Designing a small binder for PqqD

A glutamate on an exposed strand of the target offered a binder two handles at once: a backbone to pair with and a negative charge to meet. That target was coenzyme PQQ synthesis protein D (PqqD) from Streptomyces, and its partner was a 63-residue minibinder.

Target sequence: MAAPHPFGPEAVPRRSMSARMRKFRGKLIVANGPHAVELDEIGTFVFKRVDGQATVQGIAEQLAAEYDVSVQVAAEDIGELLADLAGSGVVEATAP

Starting binder: EPVEIDRERLRAVVALHSEEYSGVEFHDVRARRTASGNIVIEFSYSVDGELYPPQEFRILRLR

The two are predicted to dock like this:
Amino acid sequence: MAAPHPFGPEAVPRRSMSARMRKFRGKLIVANGPHAVELDEIGTFVFKRVDGQATVQGIAEQLAAEYDVSVQVAAEDIGELLADLAGSGVVEATAP
Amino acid sequence: EPVEIDRERLRAVVALHSEEYSGVEFHDVRARRTASGNIVIEFSYSVDGELYPPQEFRILRLR
């Protein structure tokens, strides 16, 4: 079926220690090595809450409240975003 | 749609990798749009004549 990623609702994401970030025109640009990503508004909201303590579900609850969307949709979108960012080396899942 | 390359944005990426940004020149700058609508810019750069490895810079658009 689909390849799993490590960012289900109970996952605790953290920023990679080698990642760097700066704000550019109101959006975050995050980078590690040869990879940089400029986040959109939702991505910036999510990344600001990635701290090695909040779960994907917890971030999803905040996103859903802020943007008036279902928590389940938010959690799915957050998981996909984090998996993509992990492919660029800027976030990683913490072992539970 | 055509993808516009903003040199100021590219300099912001270089600043993340190096505090030394005097004399930055960009080389082999190429941009494309992915099927999901994101923009991917690939470029090399040099700082005071010293060439650095290629960078992949993705600009996220609506998810």

Every structure and binding change here was predicted by computation, and none was observed in an experiment.

At the start, the binder's fourth strand and the following loop made backbone hydrogen bonds with target Pro34, Ala36 and that glutamate, Glu38. Its first helix lay across a patch that included target Arg22, Phe24 and Ile29. Each step made two substitutions in the running best binder, and they were carried forward only if predicted binding improved.

Step 1. Bearing lysine in place of Ser36 and valine in place of Gln55, the binder was predicted to bind with about the same strength. The lysine formed a salt bridge with target Asp84, but the valine kept little of the glutamine's contact with target Pro34, and binder Arg58 lost its hydrogen bond to target Ser88. Gains and losses may have cancelled.

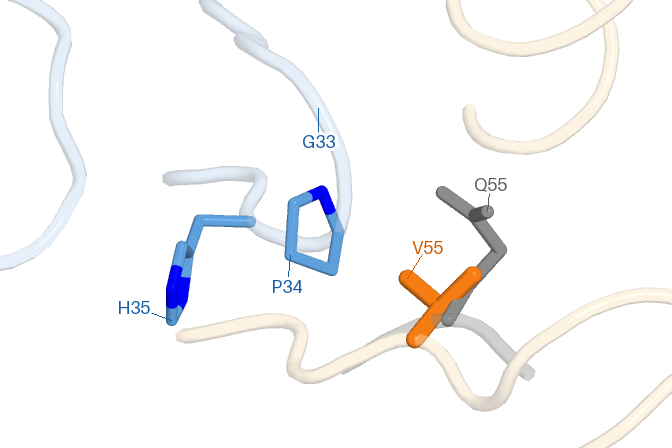
Valine (orange) in place of Gln55 (gray), with target Gly33, Pro34 and His35 (blue). Each close-up shows one of several predicted models, with close polar atoms joined by dashes; the text counts only contacts that most of the models share.

Step 2. Tyrosine in place of His17, with valine in place of Gln55, brought a predicted gain in binding. On the first helix, the histidine had only grazed target Arg20 and Gly33. The longer tyrosine rested against target Ala31 and Gly33 and hydrogen-bonded to the glycine's backbone. Such small residues leave room for a ring, so tyrosine seemed the likelier contributor, especially as the valine made little contact. Both substitutions were carried forward.

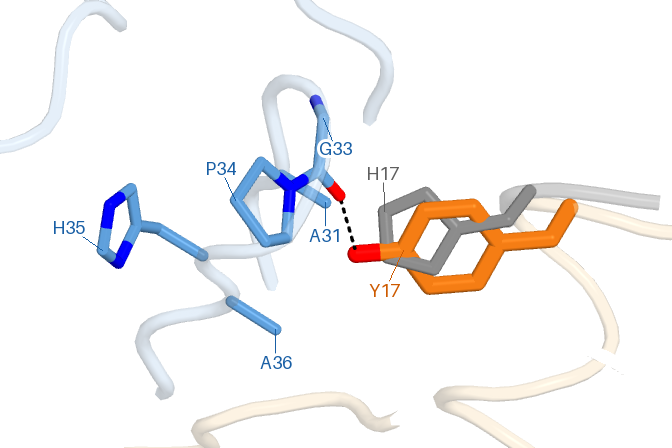
Tyrosine in place of His17, with target Ala31 and Gly33 through Ala36.

Step 3. Swapped into the running best, phenylalanine in place of Tyr17 and aspartate in place of Phe57 severely impaired modelled binding. Phe57 had nestled among target Ile29, Ala36, Val37 and Glu38, whereas aspartate found no stable contact, and the binder shifted. A short acid probably suited neither the nonpolar surface nor the nearby glutamate. Binder position 17 also lost its hydrogen bond and its contact with target Ala31.

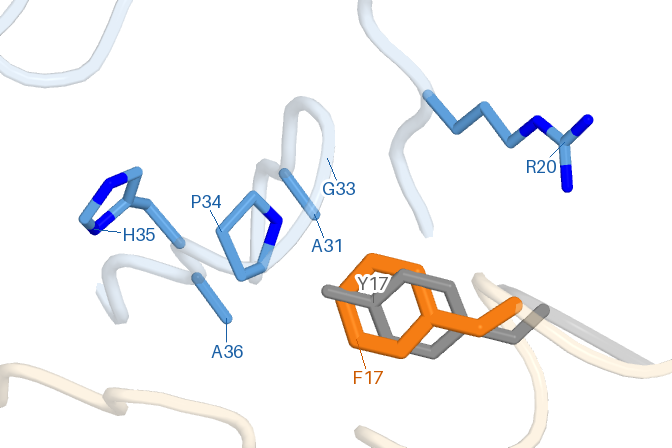
Phenylalanine in place of Tyr17, with target residues including Arg20, Ala31 and Gly33.

Step 4. With alanine in place of Phe57 and tyrosine in place of Arg58, the binder was expected to hold on far more loosely. Arg58 had paired its backbone with target Ala36 and Glu38 while its side chain reached target Asp84 and Ser88. Neither replacement kept a lasting contact, and the binder moved, suggesting that this stretch of strand anchored it.

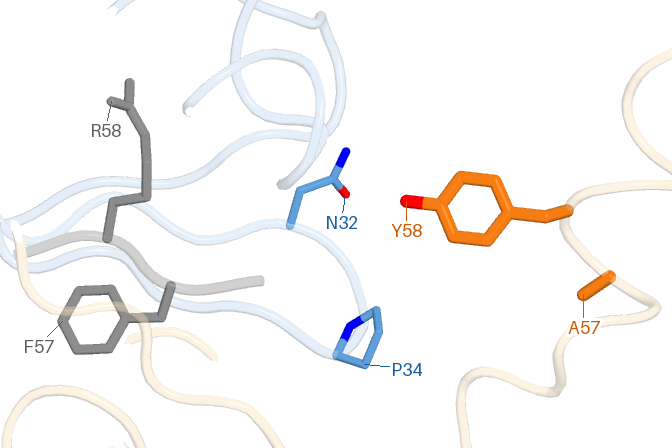
Tyrosine in place of Arg58 and alanine in place of Phe57, near target Asn32 and Pro34, with the old binder overlaid on the new pose.

Step 5. Tyrosine in place of Phe57 and lysine in place of Arg61 sent predicted binding downward. The tyrosine gained a hydrogen bond to target Glu38 but gave up target Ile29 and Val37, perhaps because accommodating the hydroxyl drew the ring off those nonpolar side chains. Either residue at binder position 61 only brushed target Asp40.

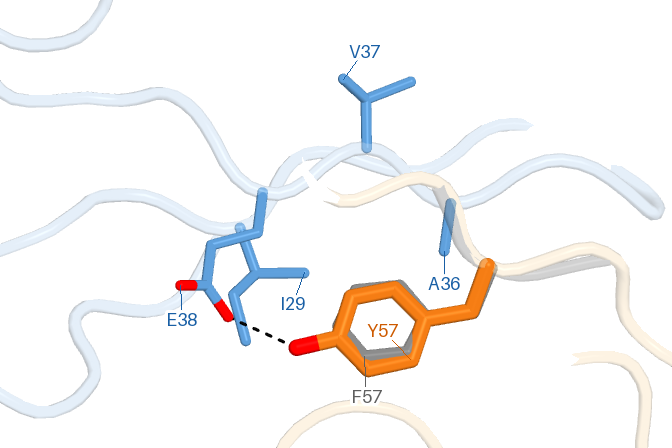
Tyrosine in place of Phe57, with target Ile29, Ala36, Val37 and Glu38.

Step 6. With glutamine in place of Asp6 and isoleucine in place of Leu16, computed affinity was reduced. Neutral glutamine lost the aspartate's salt bridge to target Arg25. Isoleucine, which branches closer to the backbone, kept most of the leucine's contacts but missed target Met21. Either loss could have mattered.

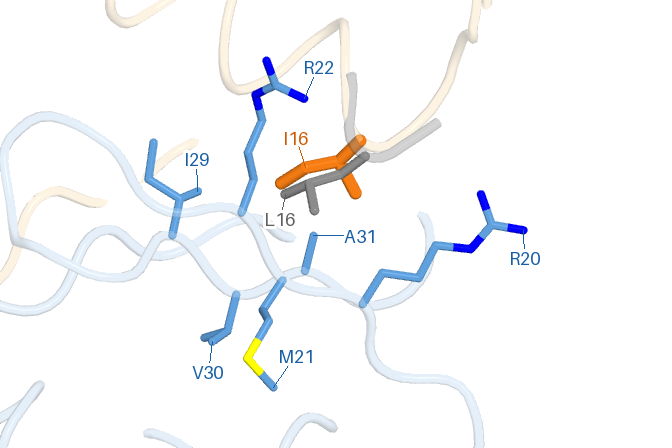
Isoleucine in place of Leu16, with target Arg20 through Arg22 and Ile29 through Ala31.

Step 7. Bearing aspartate in place of Phe57 and glutamate in place of Leu60, the binder was predicted to bind much less strongly. Leu60 had leaned on target Val37 and paired with the backbone of target Glu38. Neither acid engaged the target, and the binder adopted a different pose, consistent with the cost of burying charge on a nonpolar surface.

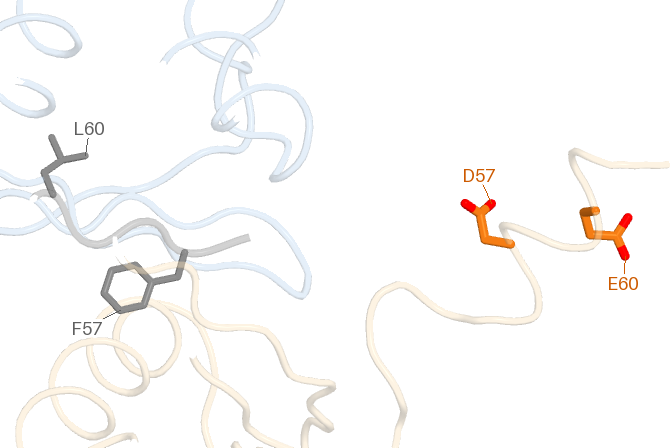
Glutamate in place of Leu60 and aspartate in place of Phe57, with the old binder overlaid on the new pose and no target residue near enough to draw.

Step 8. Glutamate in place of both Leu16 and Arg63 brought a large loss in modelled binding. Binder Glu16 made salt bridges with target Arg20 and Arg22, but these apparently could not replace the leucine's snug fit, which extended to target Met21, Ile29 and Ala31. Binder position 63 also lost its salt bridge to target Asp77.

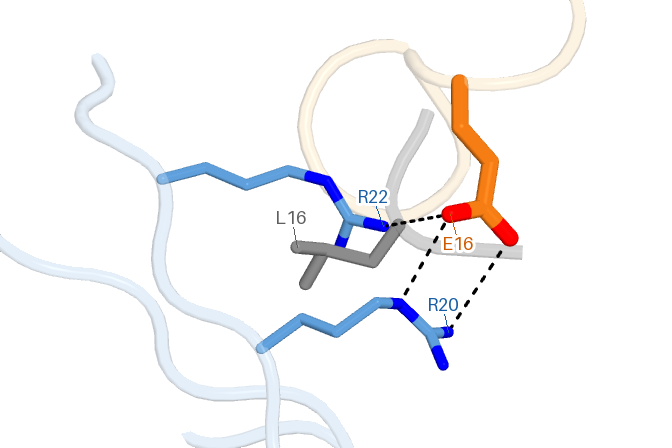
Glutamate in place of Leu16, near target Arg20 and Arg22, with the old binder overlaid on the new pose.

Step 9. Swapped into the running best, valine in place of Asp6 and lysine in place of Arg63 impaired predicted binding. The salt bridges to target Arg25 and Asp77 both disappeared. Lysine kept the positive charge, but may have lacked arginine's reach.

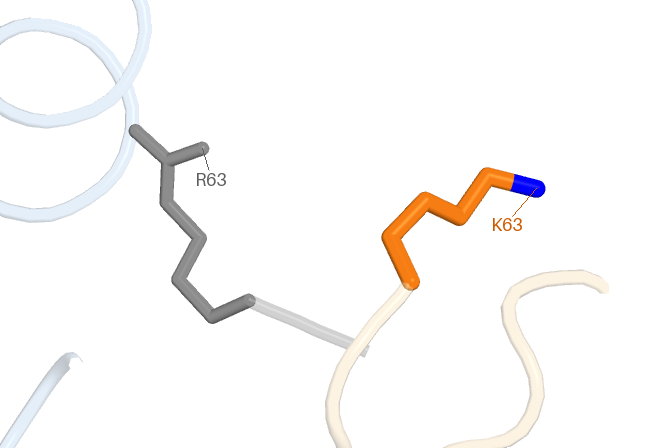
Lysine in place of Arg63, with the old binder overlaid on the new pose and no target residue near enough to draw.

Step 10. With glutamate in place of Arg9 and phenylalanine in place of Tyr17, the binder was expected to hold on about as tightly as the running best. Position 9 still touched target Phe24, though its salt bridge with target Glu38 became a meeting of like charges. Phenylalanine lost the hydrogen bond but still covered target Ala31 and Gly33. Packing may have mattered more than polar bonds at these positions.

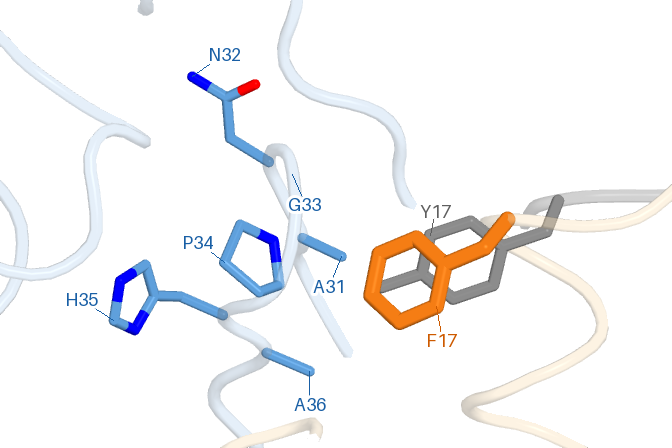
Phenylalanine in place of Tyr17, with target Ala31 through Ala36.

Step 11. Arginine in place of Tyr17 and leucine in place of Arg58 moved computed binding downward. The new arginine kept the hydrogen bond to target Gly33 without reproducing the ring's packing. Leucine preserved the strand pairing and touched target Val37, but could not make polar bonds to target Asp84 and Ser88. Both losses plausibly contributed.

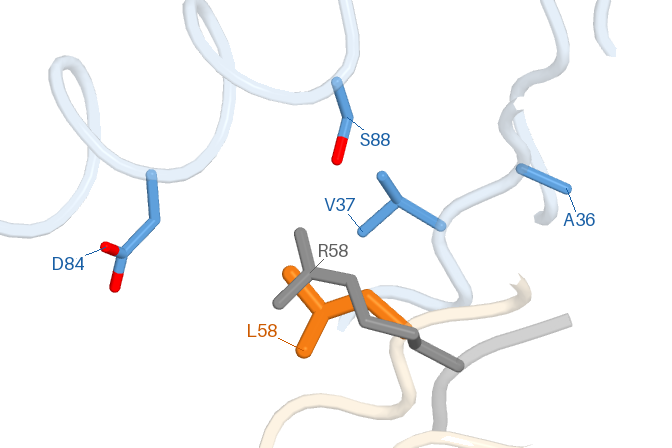
Leucine in place of Arg58, with target Ala36, Val37, Asp84 and Ser88.

Step 12. With valine in place of Ser18 and asparagine in place of Glu42, predicted affinity improved. Position 18 lay in a loop and position 42 on the binder's third strand, and neither engaged the target before or after. Binder Glu56 even lost a hydrogen bond to target His35, so the contacts did not explain the gain. Both substitutions were carried forward.

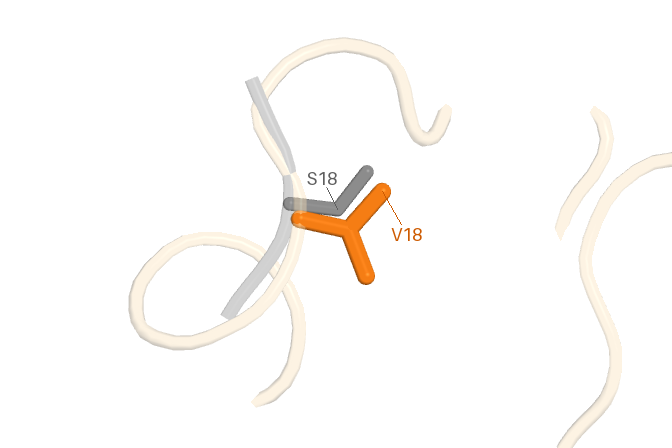
Valine in place of Ser18, with no target residue near enough to draw.

Step 13. Bearing phenylalanine in place of Arg9 and leucine in place of Arg58, the binder was predicted to bind far less strongly. The replacements added nonpolar contacts with target Ile29 and Val37, but removed salt bridges to target Glu38 and Asp84 and the hydrogen bond to target Ser88. Binder Glu8 also left target Phe24. The added packing was apparently poor compensation.

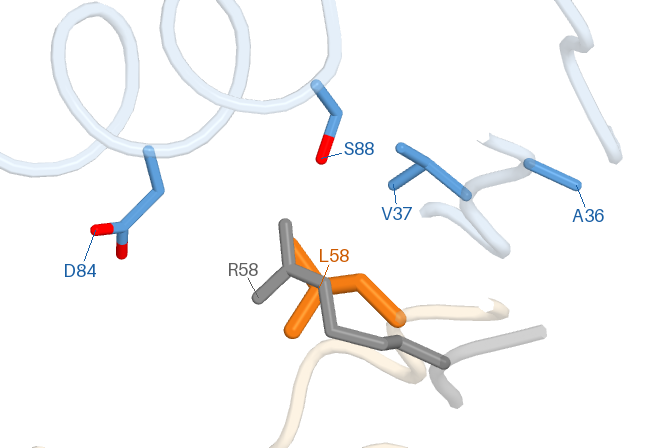
Leucine in place of Arg58, beside target Ala36, Val37, Asp84 and Ser88.

Step 14. Alanine in place of both Ser22 and Leu60 brought a loss in modelled binding. Binder position 22 had no stable contact either way, making the leucine the likelier cause. Trimming it removed contacts with target Val37 and Leu39 along with the backbone bond to target Glu38, as though the side chain had held the strand's end in place.

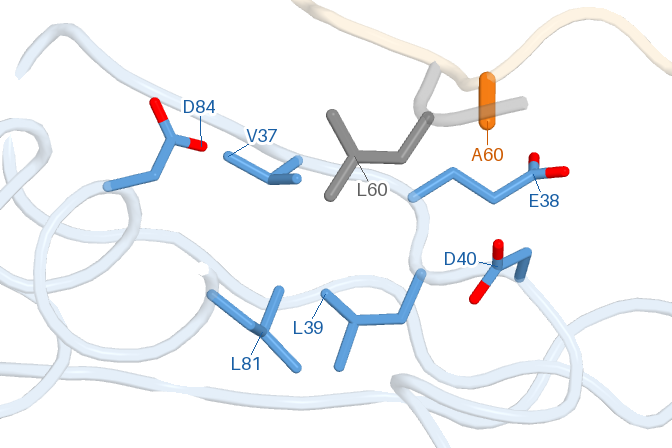
Alanine in place of Leu60, with target Val37 through Asp40, Leu81 and Asp84.

Step 15. Swapped into the running best, phenylalanine in place of Glu56 and tyrosine in place of Arg63 left predicted binding essentially unaltered. Phenylalanine kept the strand pairing and settled against target Pro34 and His35. Arg63 by now rested on target Ile42, and tyrosine kept that contact while adding hydrogen bonds to target Asp40 and Asp77. Possibly offsetting this, binder Leu16 and Tyr17 lost target Ala31, and binder Phe57 lost target Ile29.

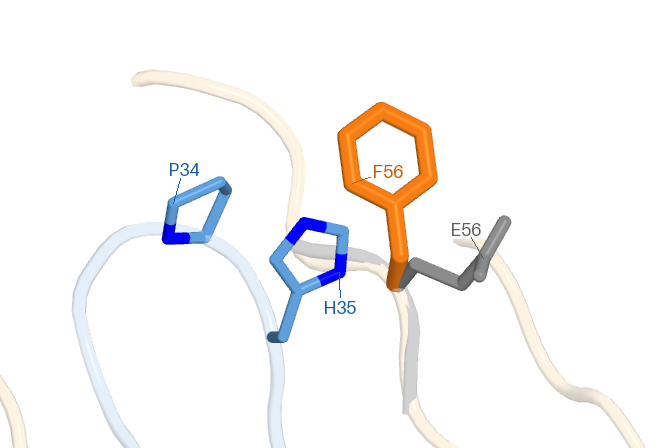
Phenylalanine in place of Glu56, with target Pro34 and His35.

Step 16. With phenylalanine in place of both Tyr21 and Val55, the binder was expected to hold on more loosely. Position 21 lost only a glancing contact with target Arg22. The ring at 55 covered target Pro34, His35 and Ala36, but binder Leu16 lost target Ile29 and Ala31, suggesting that bulk on the strand disturbed the helix.

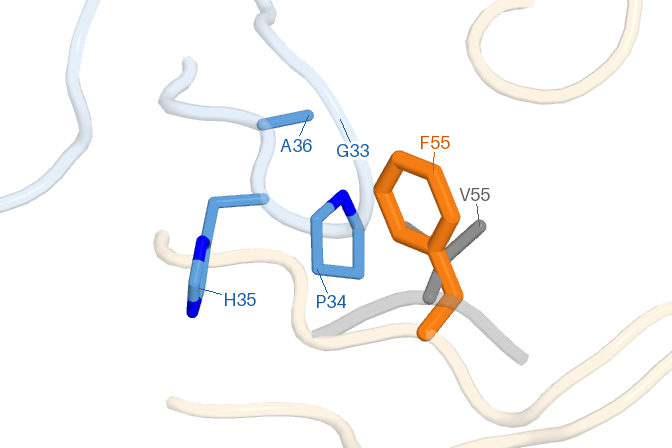
Phenylalanine in place of Val55, with target Gly33 through Ala36.

Step 17. With histidine in place of Tyr17 and serine in place of Val18, both starting residues, computed affinity was sharply reduced. Histidine kept the hydrogen bond to target Gly33 but no longer lay against it or target Ala31. This again pointed to ring packing, although the serine, which made no lasting contact, could have contributed indirectly.

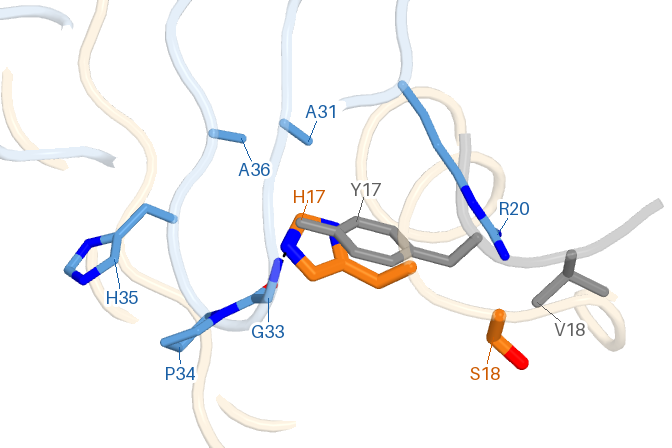
Histidine in place of Tyr17 and serine in place of Val18, with target residues including Arg20, Ala31 and Gly33.

Step 18. Phenylalanine in place of Val55 and tyrosine in place of Ile59 sent predicted binding steeply downward. As in step 16, the ring at 55 gained contacts from target Pro34 to Ala36 while binder Leu16 lost target Ile29 and Ala31. The tyrosine also kept little of the isoleucine's contact with target Glu38, which may have deepened the loss.

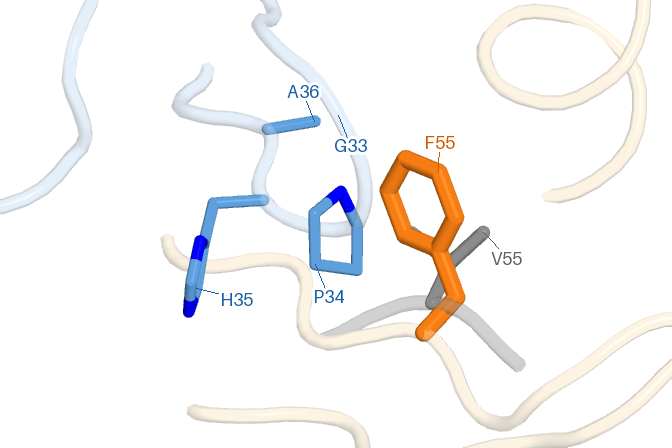
Phenylalanine in place of Val55, beside target Gly33, Pro34, His35 and Ala36.

The overall best design came from step 12 and carried Tyr17, Val18, Asn42 and Val55. It was predicted to bind far better than the start, with a confidently modelled interface.

Final binder: EPVEIDRERLRAVVALYVEEYSGVEFHDVRARRTASGNIVINFSYSVDGELYPPVEFRILRLR

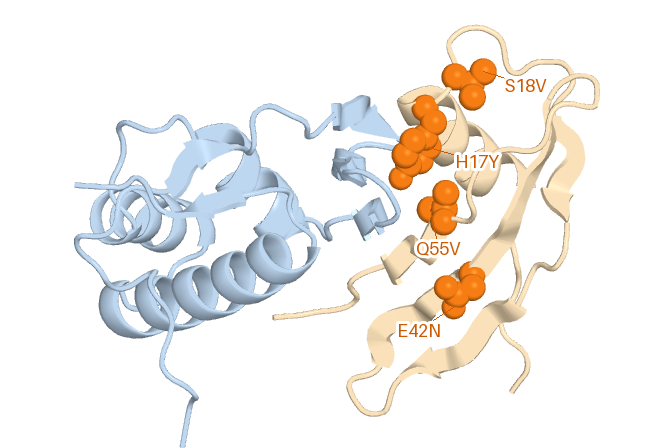
The final complex, with the target pale blue, the binder pale orange and side chains that differ from the start as orange spheres.

For this target, the predictions favored a binder strand paired with target Pro34 through Glu38. It carried phenylalanine at 57 and a following leucine at 60 for the nonpolar surface, with arginine at 58 reaching target Asp84. On the binder's helix, they favored leucine at 16 against target Ile29 and Ala31, and tyrosine, or possibly phenylalanine, at 17 over target Gly33. Aspartate at binder position 6, facing target Arg25, also appeared worth keeping, as did binder Ile59 and the unexplained pairing of Val18 with Asn42.

The predictions ran against designs with acids at binder positions 16, 57 or 60, alanine at 57 or 60, tyrosine at 57, leucine at 58, or a bulky ring at 55, though each was tried alongside another substitution. New contacts brought no predicted benefit when the binder also gave up packing on target Ile29 or Ala31.